A nanobody against an mRNA-degrading endonuclease from a Poribacteria bacterium

The surface that this nanobody covers on the Poribacteria mRNA-degrading endonuclease is assembled from a loop near the N-terminus, a short helix and neighbouring strands, and it mixes exposed hydrophobic side chains with charged ones. All structures and binding effects described here are computed, and none has been measured.

The target sequence is: MVSSTLYSGDYIPVRGDVVEINLDPQQGSEIRKRRPAVVVSSWNFNLRQNIAVVCPITRTVRGIAFEVPIPDGLPVDGVIRVDQVKSLDWGARGVKYLCYLPDEIIDIVSDKIEAIIWGE

The starting nanobody is: QVQLVESGGGLVQAGGSLRLSCTASGRSISDYGMAWFRQAPGKERDRVSAINRDGSVTWYHDSVKGRFTISRDNAKNTVYLQMNSLKPEDTAVYYCAAQDIDRRDRPSRFIYWGQGTQVTVSS

Predicted complex (target, then binder):
Amino acid sequence: MVSSTLYSGDYIPVRGDVVEINLDPQQGSEIRKRRPAVVVSSWNFNLRQNIAVVCPITRTVRGIAFEVPIPDGLPVDGVIRVDQVKSLDWGARGVKYLCYLPDEIIDIVSDKIEAIIWGE
Amino acid sequence: QVQLVESGGGLVQAGGSLRLSCTASGRSISDYGMAWFRQAPGKERDRVSAINRDGSVTWYHDSVKGRFTISRDNAKNTVYLQMNSLKPEDTAVYYCAAQDIDRRDRPSRFIYWGQGTQVTVSS
């Protein structure tokens, strides 16, 4: 029997998780910085497509409507940039689970994605 | 909390078939995404196949597509891996794993593992 253990290669992204992932579109040999991001796509999608839809987290606050603050008490801080939502090959980029967000925050992020897509 | 036990491994000739089973105790697997991994000596562990809670979504590594089929029987608390057209390259220890994919079970995003079952494919 093996105890519950997280390995970066074993984790499959779950909607609402905060992960550390390489966000750069780099194709060369350069090592790019890994940054925190929120997973907004479902586990089923992420598994089947090898793709995850994520929103980056940054400490640079610009005060725009598409920023969602990270709640206090989590191992990451800053704002979720919903306006910078992107689709990534999570297997190729290396994904590491950090924590998960409260459901209320994920609902706000989802509402802002909806607003981006539909315009209200 | 969830204990996973694999069975059905063994020695088989190339071109043969094996069916692996992974039976859970402690909790129902109906709440978990299930996966099979394998690790050959000197290599990193690879994900072979995965299946969502009700079996409606499956995934296969390219090296096993068309040859392996994952399934689950939640009433028997069991996950299966049917392995056909086996090749020597499939030789590995095969592990069953359960990942919590609901948002109700924090902070356990990952994951219970079985002890593994050896599959050896001779040429």

Residues are numbered sequentially along each chain, without an antibody numbering scheme. At the start, the binder's framework residues F37, R45 and W113 surround target D10, with R45 forming a salt bridge. CDR2 lies on the target helix bearing W43, N44, L47 and R48, while CDR3 reaches target I12, V14, D17, Y97 and D103. Each round alters the reference, meaning the best design so far, and is compared with it.

The first round makes G33Y in CDR1, and predicted binding is reduced. The glycine only grazes target W43, whereas the tyrosine packs against it, but binder I101 loses its own contact with that tryptophan. The added ring may simply displace an existing partner.

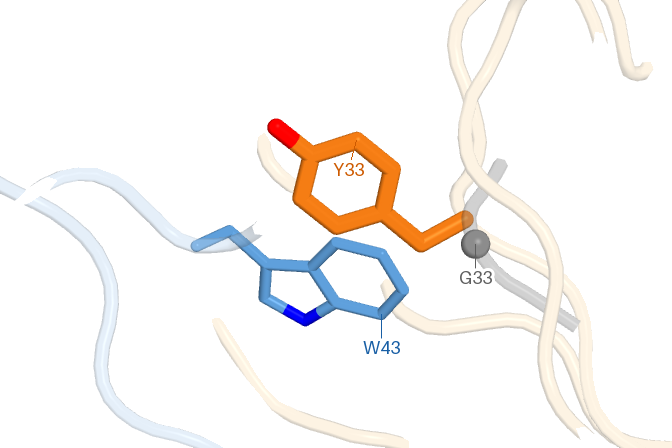
G33Y is shown beside target W43, with the old side chain in gray, the new one in orange and target residues in blue. These views use one predicted model apiece and draw its polar contacts as dashes; only those that persist from model to model count as bonds in the text.

Round two combines I51Y and W59F in CDR2, and the variant is far less likely to bind, by the model. In the reference, I51 brushes target W43 and L47, and W59 rests on L47. The variant has no reliable pose, so any damage from the bulkier tyrosine cannot be separated from that of the smaller ring at 59.

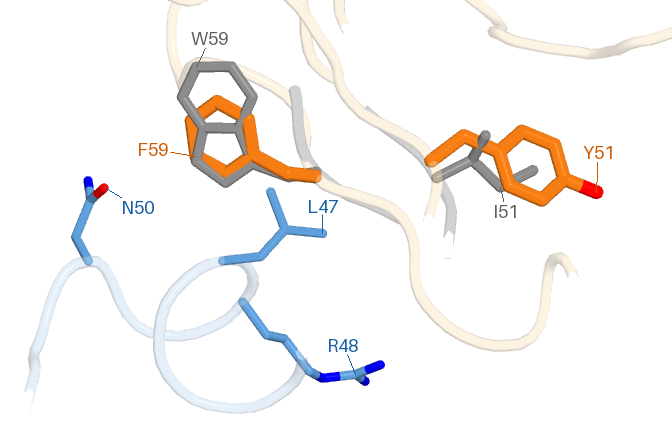
W59F and I51Y are shown with target L47, R48 and N50.

With I101F and R103E in CDR3, round three ranks far worse. Binder I101 had packed against target W43, while R103 had hydrogen-bonded to the backbone of target R15 and L101 and formed a salt bridge with target D103. Again the model cannot place the binder confidently. A glutamate facing an aspartate is a plausible cause, although the phenylalanine may contribute.

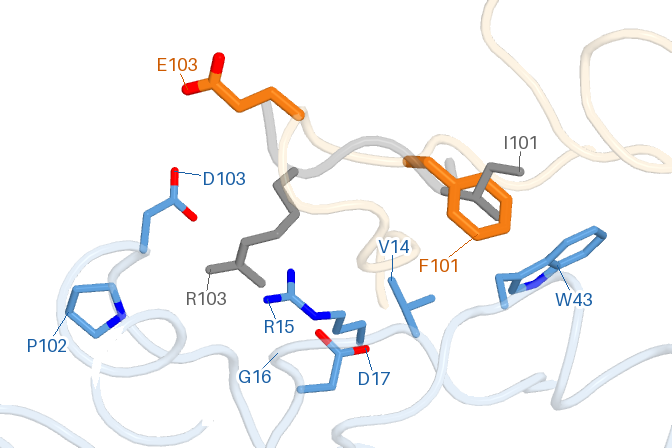
R103E and I101F, laid onto the reference pose, are shown with target R15, D17, W43 and D103.

Round four tries P107I in CDR3, leaving predicted binding essentially unchanged. The proline's faint contacts with target Y97 and Y100 disappear, and binder R109 gains a backbone hydrogen bond with Y97. The proline appears dispensable, but the reference stays.

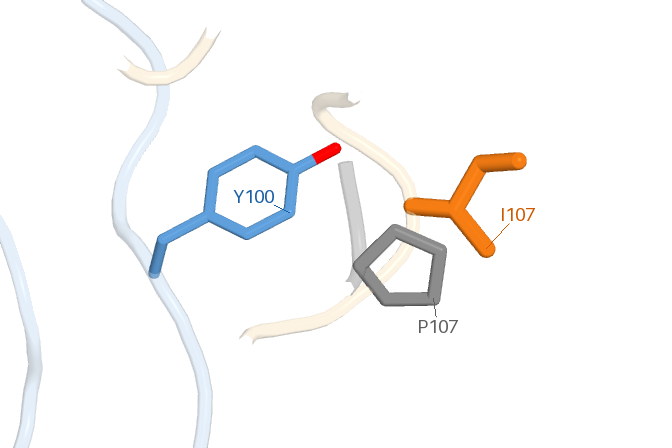
P107I is shown near target Y100.

The changes I101V, R103F and P107W make round five inferior by the score. The binder's valine still meets target W43, and its new tryptophan packs against target Y100. The phenylalanine, however, can form neither the arginine's hydrogen bonds nor its salt bridge, and it hardly reaches target D103. This loss probably outweighs the added packing, though it is not tested alone.

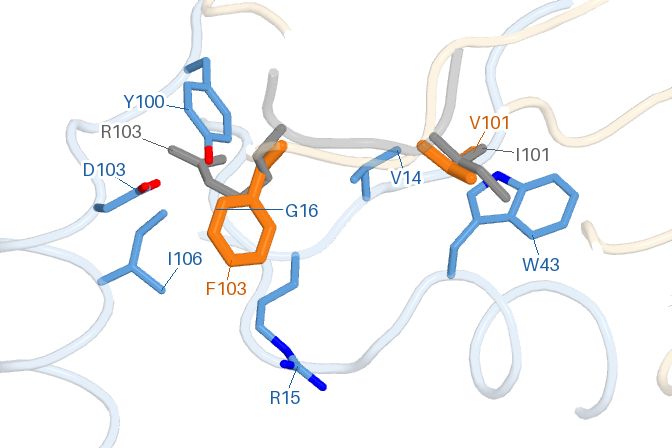
R103F and I101V are shown with target R15, G16, W43, Y100 and D103.

In round six, I101T ranks about level with the reference and is set aside. Threonine packs against target W43 as isoleucine does, suggesting that a smaller, more polar branched side chain can maintain this contact.

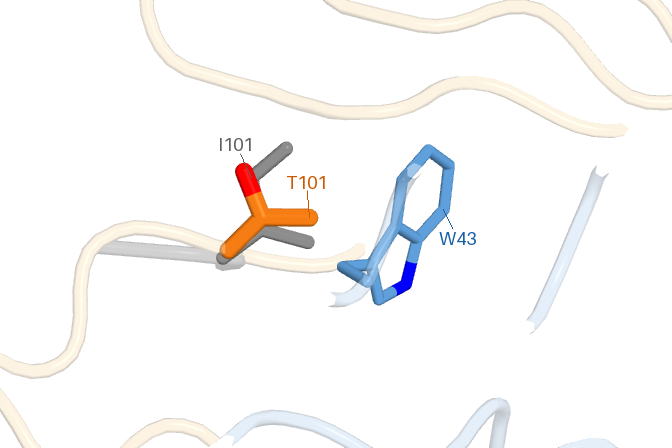
I101T is shown against target W43.

Round seven introduces R106Y, P107Y and S108N in CDR3, with no clear difference in predicted binding. The old residues make at most glancing contacts with target Y97 and Y100, and so do the new ones. Binder I101 picks up target V14, to no evident benefit, and the reference remains.

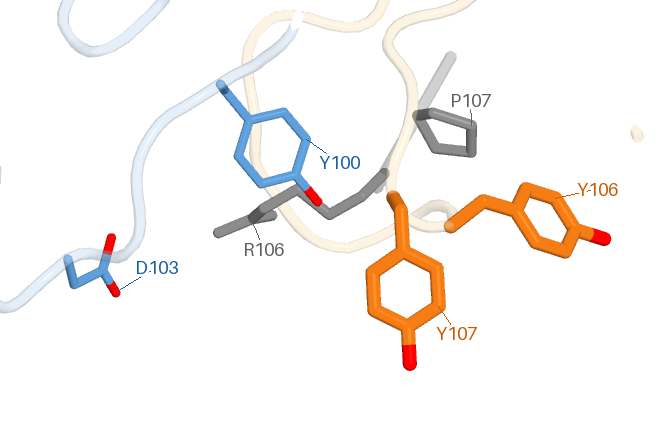
R106Y and P107Y are shown with target Y100 and D103.

Round eight pairs V57H in CDR2 with I111T in CDR3, and the variant is predicted to bind more weakly. Histidine keeps the valine's contacts with target N44 and R48, and neither residue at 111 touches the target consistently. The pose shifts: binder N52 and Q99 gain hydrogen bonds to target N44 and W43, F37 moves from target D10 to G9, and R109 leaves target Y97. These mixed exchanges do not single out a cause.

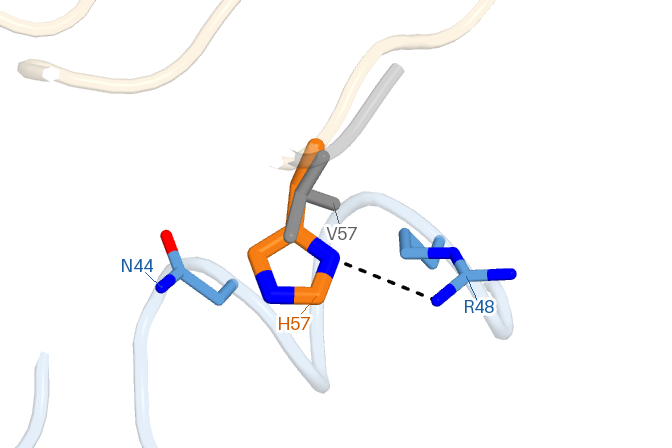
V57H is shown with target N44 and R48.

Round nine makes I101L and R109Y in CDR3, and predicted binding is improved, so this design becomes the reference. Leucine keeps the contact with target W43. The arginine had lain against target V14, D17 and Y97, with a salt bridge to D17, whereas the tyrosine packs against Y11 and Y97, where an aromatic partner may fit better. The pose shifts, and binder F37 gains target G9 while N52 and Q99 hydrogen-bond to target N44 and W43. Those same gains accompanied a poorer result in round eight, so they seem insufficient on their own. Neither change can take sole credit.

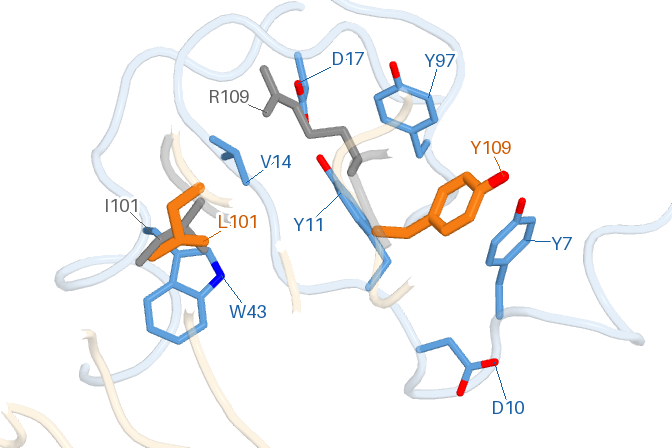
R109Y and I101L are shown with target Y11, V14, D17, W43 and Y97.

The CDR2 change N52S makes round ten superior by the score, and it is carried forward. The asparagine had packed against target W43 and N44 and hydrogen-bonded to N44, while serine only skims both. Binder R47 also loses a hydrogen bond to the backbone of target G9. The contacts do not explain the gain, though a smaller residue may sit more easily against the helix.

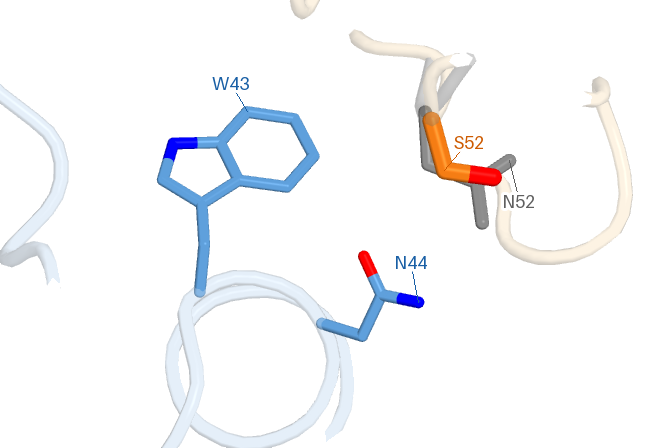
N52S is shown with target W43 and N44.

In round eleven, S108R leaves predicted binding much as it was and is not retained. The serine now touches target V14 and Y97 and hydrogen-bonds to D17. Arginine keeps those partners and forms a salt bridge with D17, whose value may be offset by the cost of desolvating and ordering a long charged side chain.

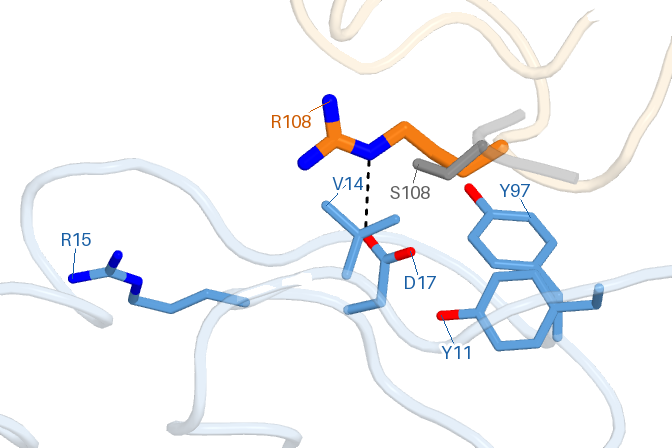
S108R is shown with target V14, D17 and Y97.

Round twelve brings D102T, P107S and S108G into CDR3, and the result, more likely to bind by the model, becomes the reference. Binder position 102 has no persistent target contact before or after. Position 107 loosens its contact with target Y97, and the glycine gives up the hydrogen bond to D17, only brushing target Y11 and Y97. Elsewhere, binder R103 gains packing on target G16 and Q99 loses packing on W43. A more flexible loop might settle better, but the three contributions are unresolved.

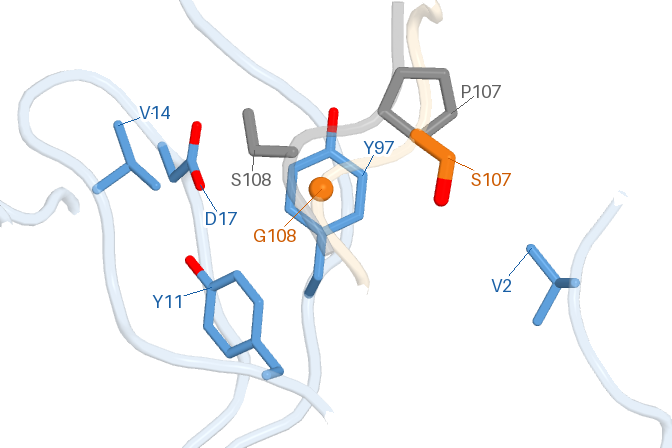
S108G and P107S are shown with target Y11, V14, D17 and Y97.

With L101F alone, round thirteen ranks worse. Phenylalanine retains target W43 and adds V14, but binder R103 loses its contact with target G16. Since isoleucine, threonine and leucine are all accommodated here, the ring may be large enough to disturb the adjoining loop.

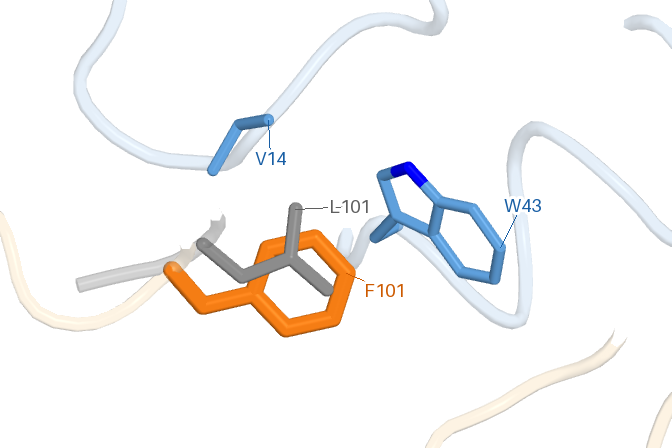
L101F is shown with target V14 and W43.

Round fourteen makes V57M and Y109W, and the variant is predicted to bind far more weakly. Methionine meets target N44 and R48 as valine does. Tryptophan retains the tyrosine's packing with target L6, Y11 and Y97 but lacks its hydrogen bond to the Y97 backbone. That bond may matter, although extra bulk at either position could also be responsible.

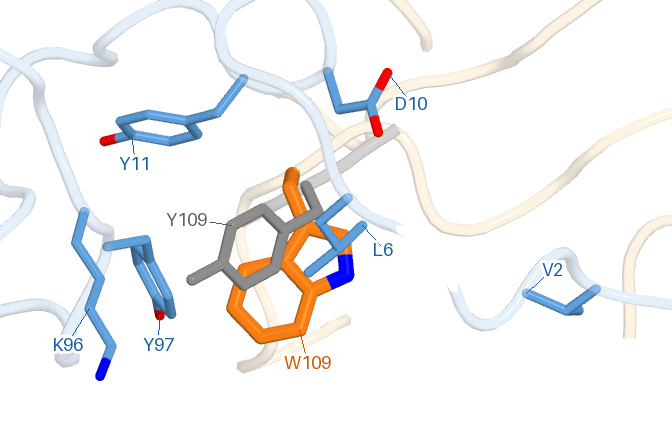
Y109W is shown with target L6, Y11, K96 and Y97.

Round fifteen restores two starting residues through S52N and Y109R, and predicted binding is greatly reduced. Asparagine adds target N44 to the contact with W43. Arginine still reaches target Y11 and Y97 but loses L6 and the backbone hydrogen bond, and binder R45 loses its salt bridge with target D10. The result is consistent with rounds nine and ten, without showing how much each reversal costs.

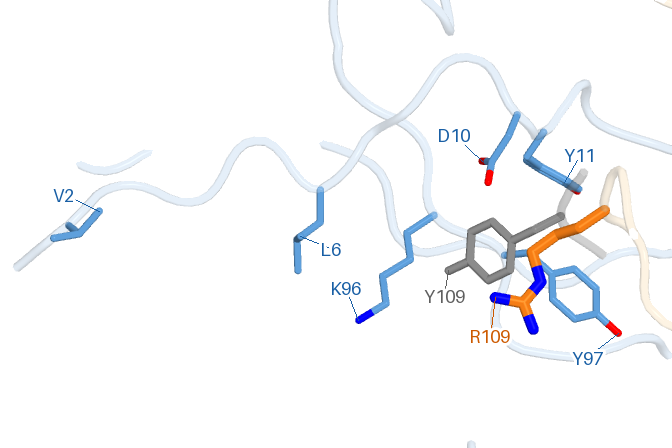
Y109R is shown with target L6, D10, Y11 and Y97.

The best design overall is that of round twelve, which carries N52S, I101L, D102T, P107S, S108G and R109Y. It ranks far better than the start, and its interface is predicted with confidence.

Its sequence is: QVQLVESGGGLVQAGGSLRLSCTASGRSISDYGMAWFRQAPGKERDRVSAISRDGSVTWYHDSVKGRFTISRDNAKNTVYLQMNSLKPEDTAVYYCAAQDLTRRDRSGYFIYWGQGTQVTVSS

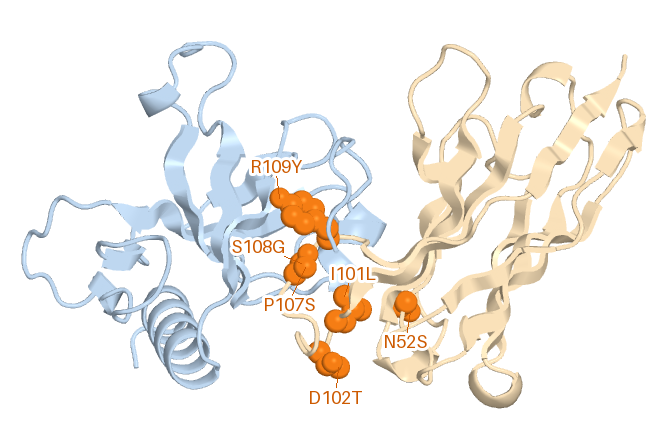
The whole final complex is shown with the target in pale blue, the binder in pale orange and the side chains that differ from the start as orange spheres.

The predictions favor a binder that keeps F37, R45, F110 and W113 around target D10, with R47 and Q99 engaging I12. Against the target helix, they favor a small serine at 52 and a moderate side chain such as leucine at 101 beside W43, with V57 on N44 and R48 and W59 on L47, although the evidence for the latter two comes from combined changes. Grouped changes likewise support arginine at 103, which reaches the target's R15 backbone and both D17 and D103, and tyrosine at 109, which packs with target L6, Y11 and Y97 and hydrogen-bonds to the Y97 backbone. Binder positions 106 to 108 are tolerant, with small residues at 107 and 108 in the best design. The predictions disfavor aromatic rings at 33 and 101 next to target W43, as well as the variants that replace R103 or Y109, and they give no reason to add a contact merely for its own sake.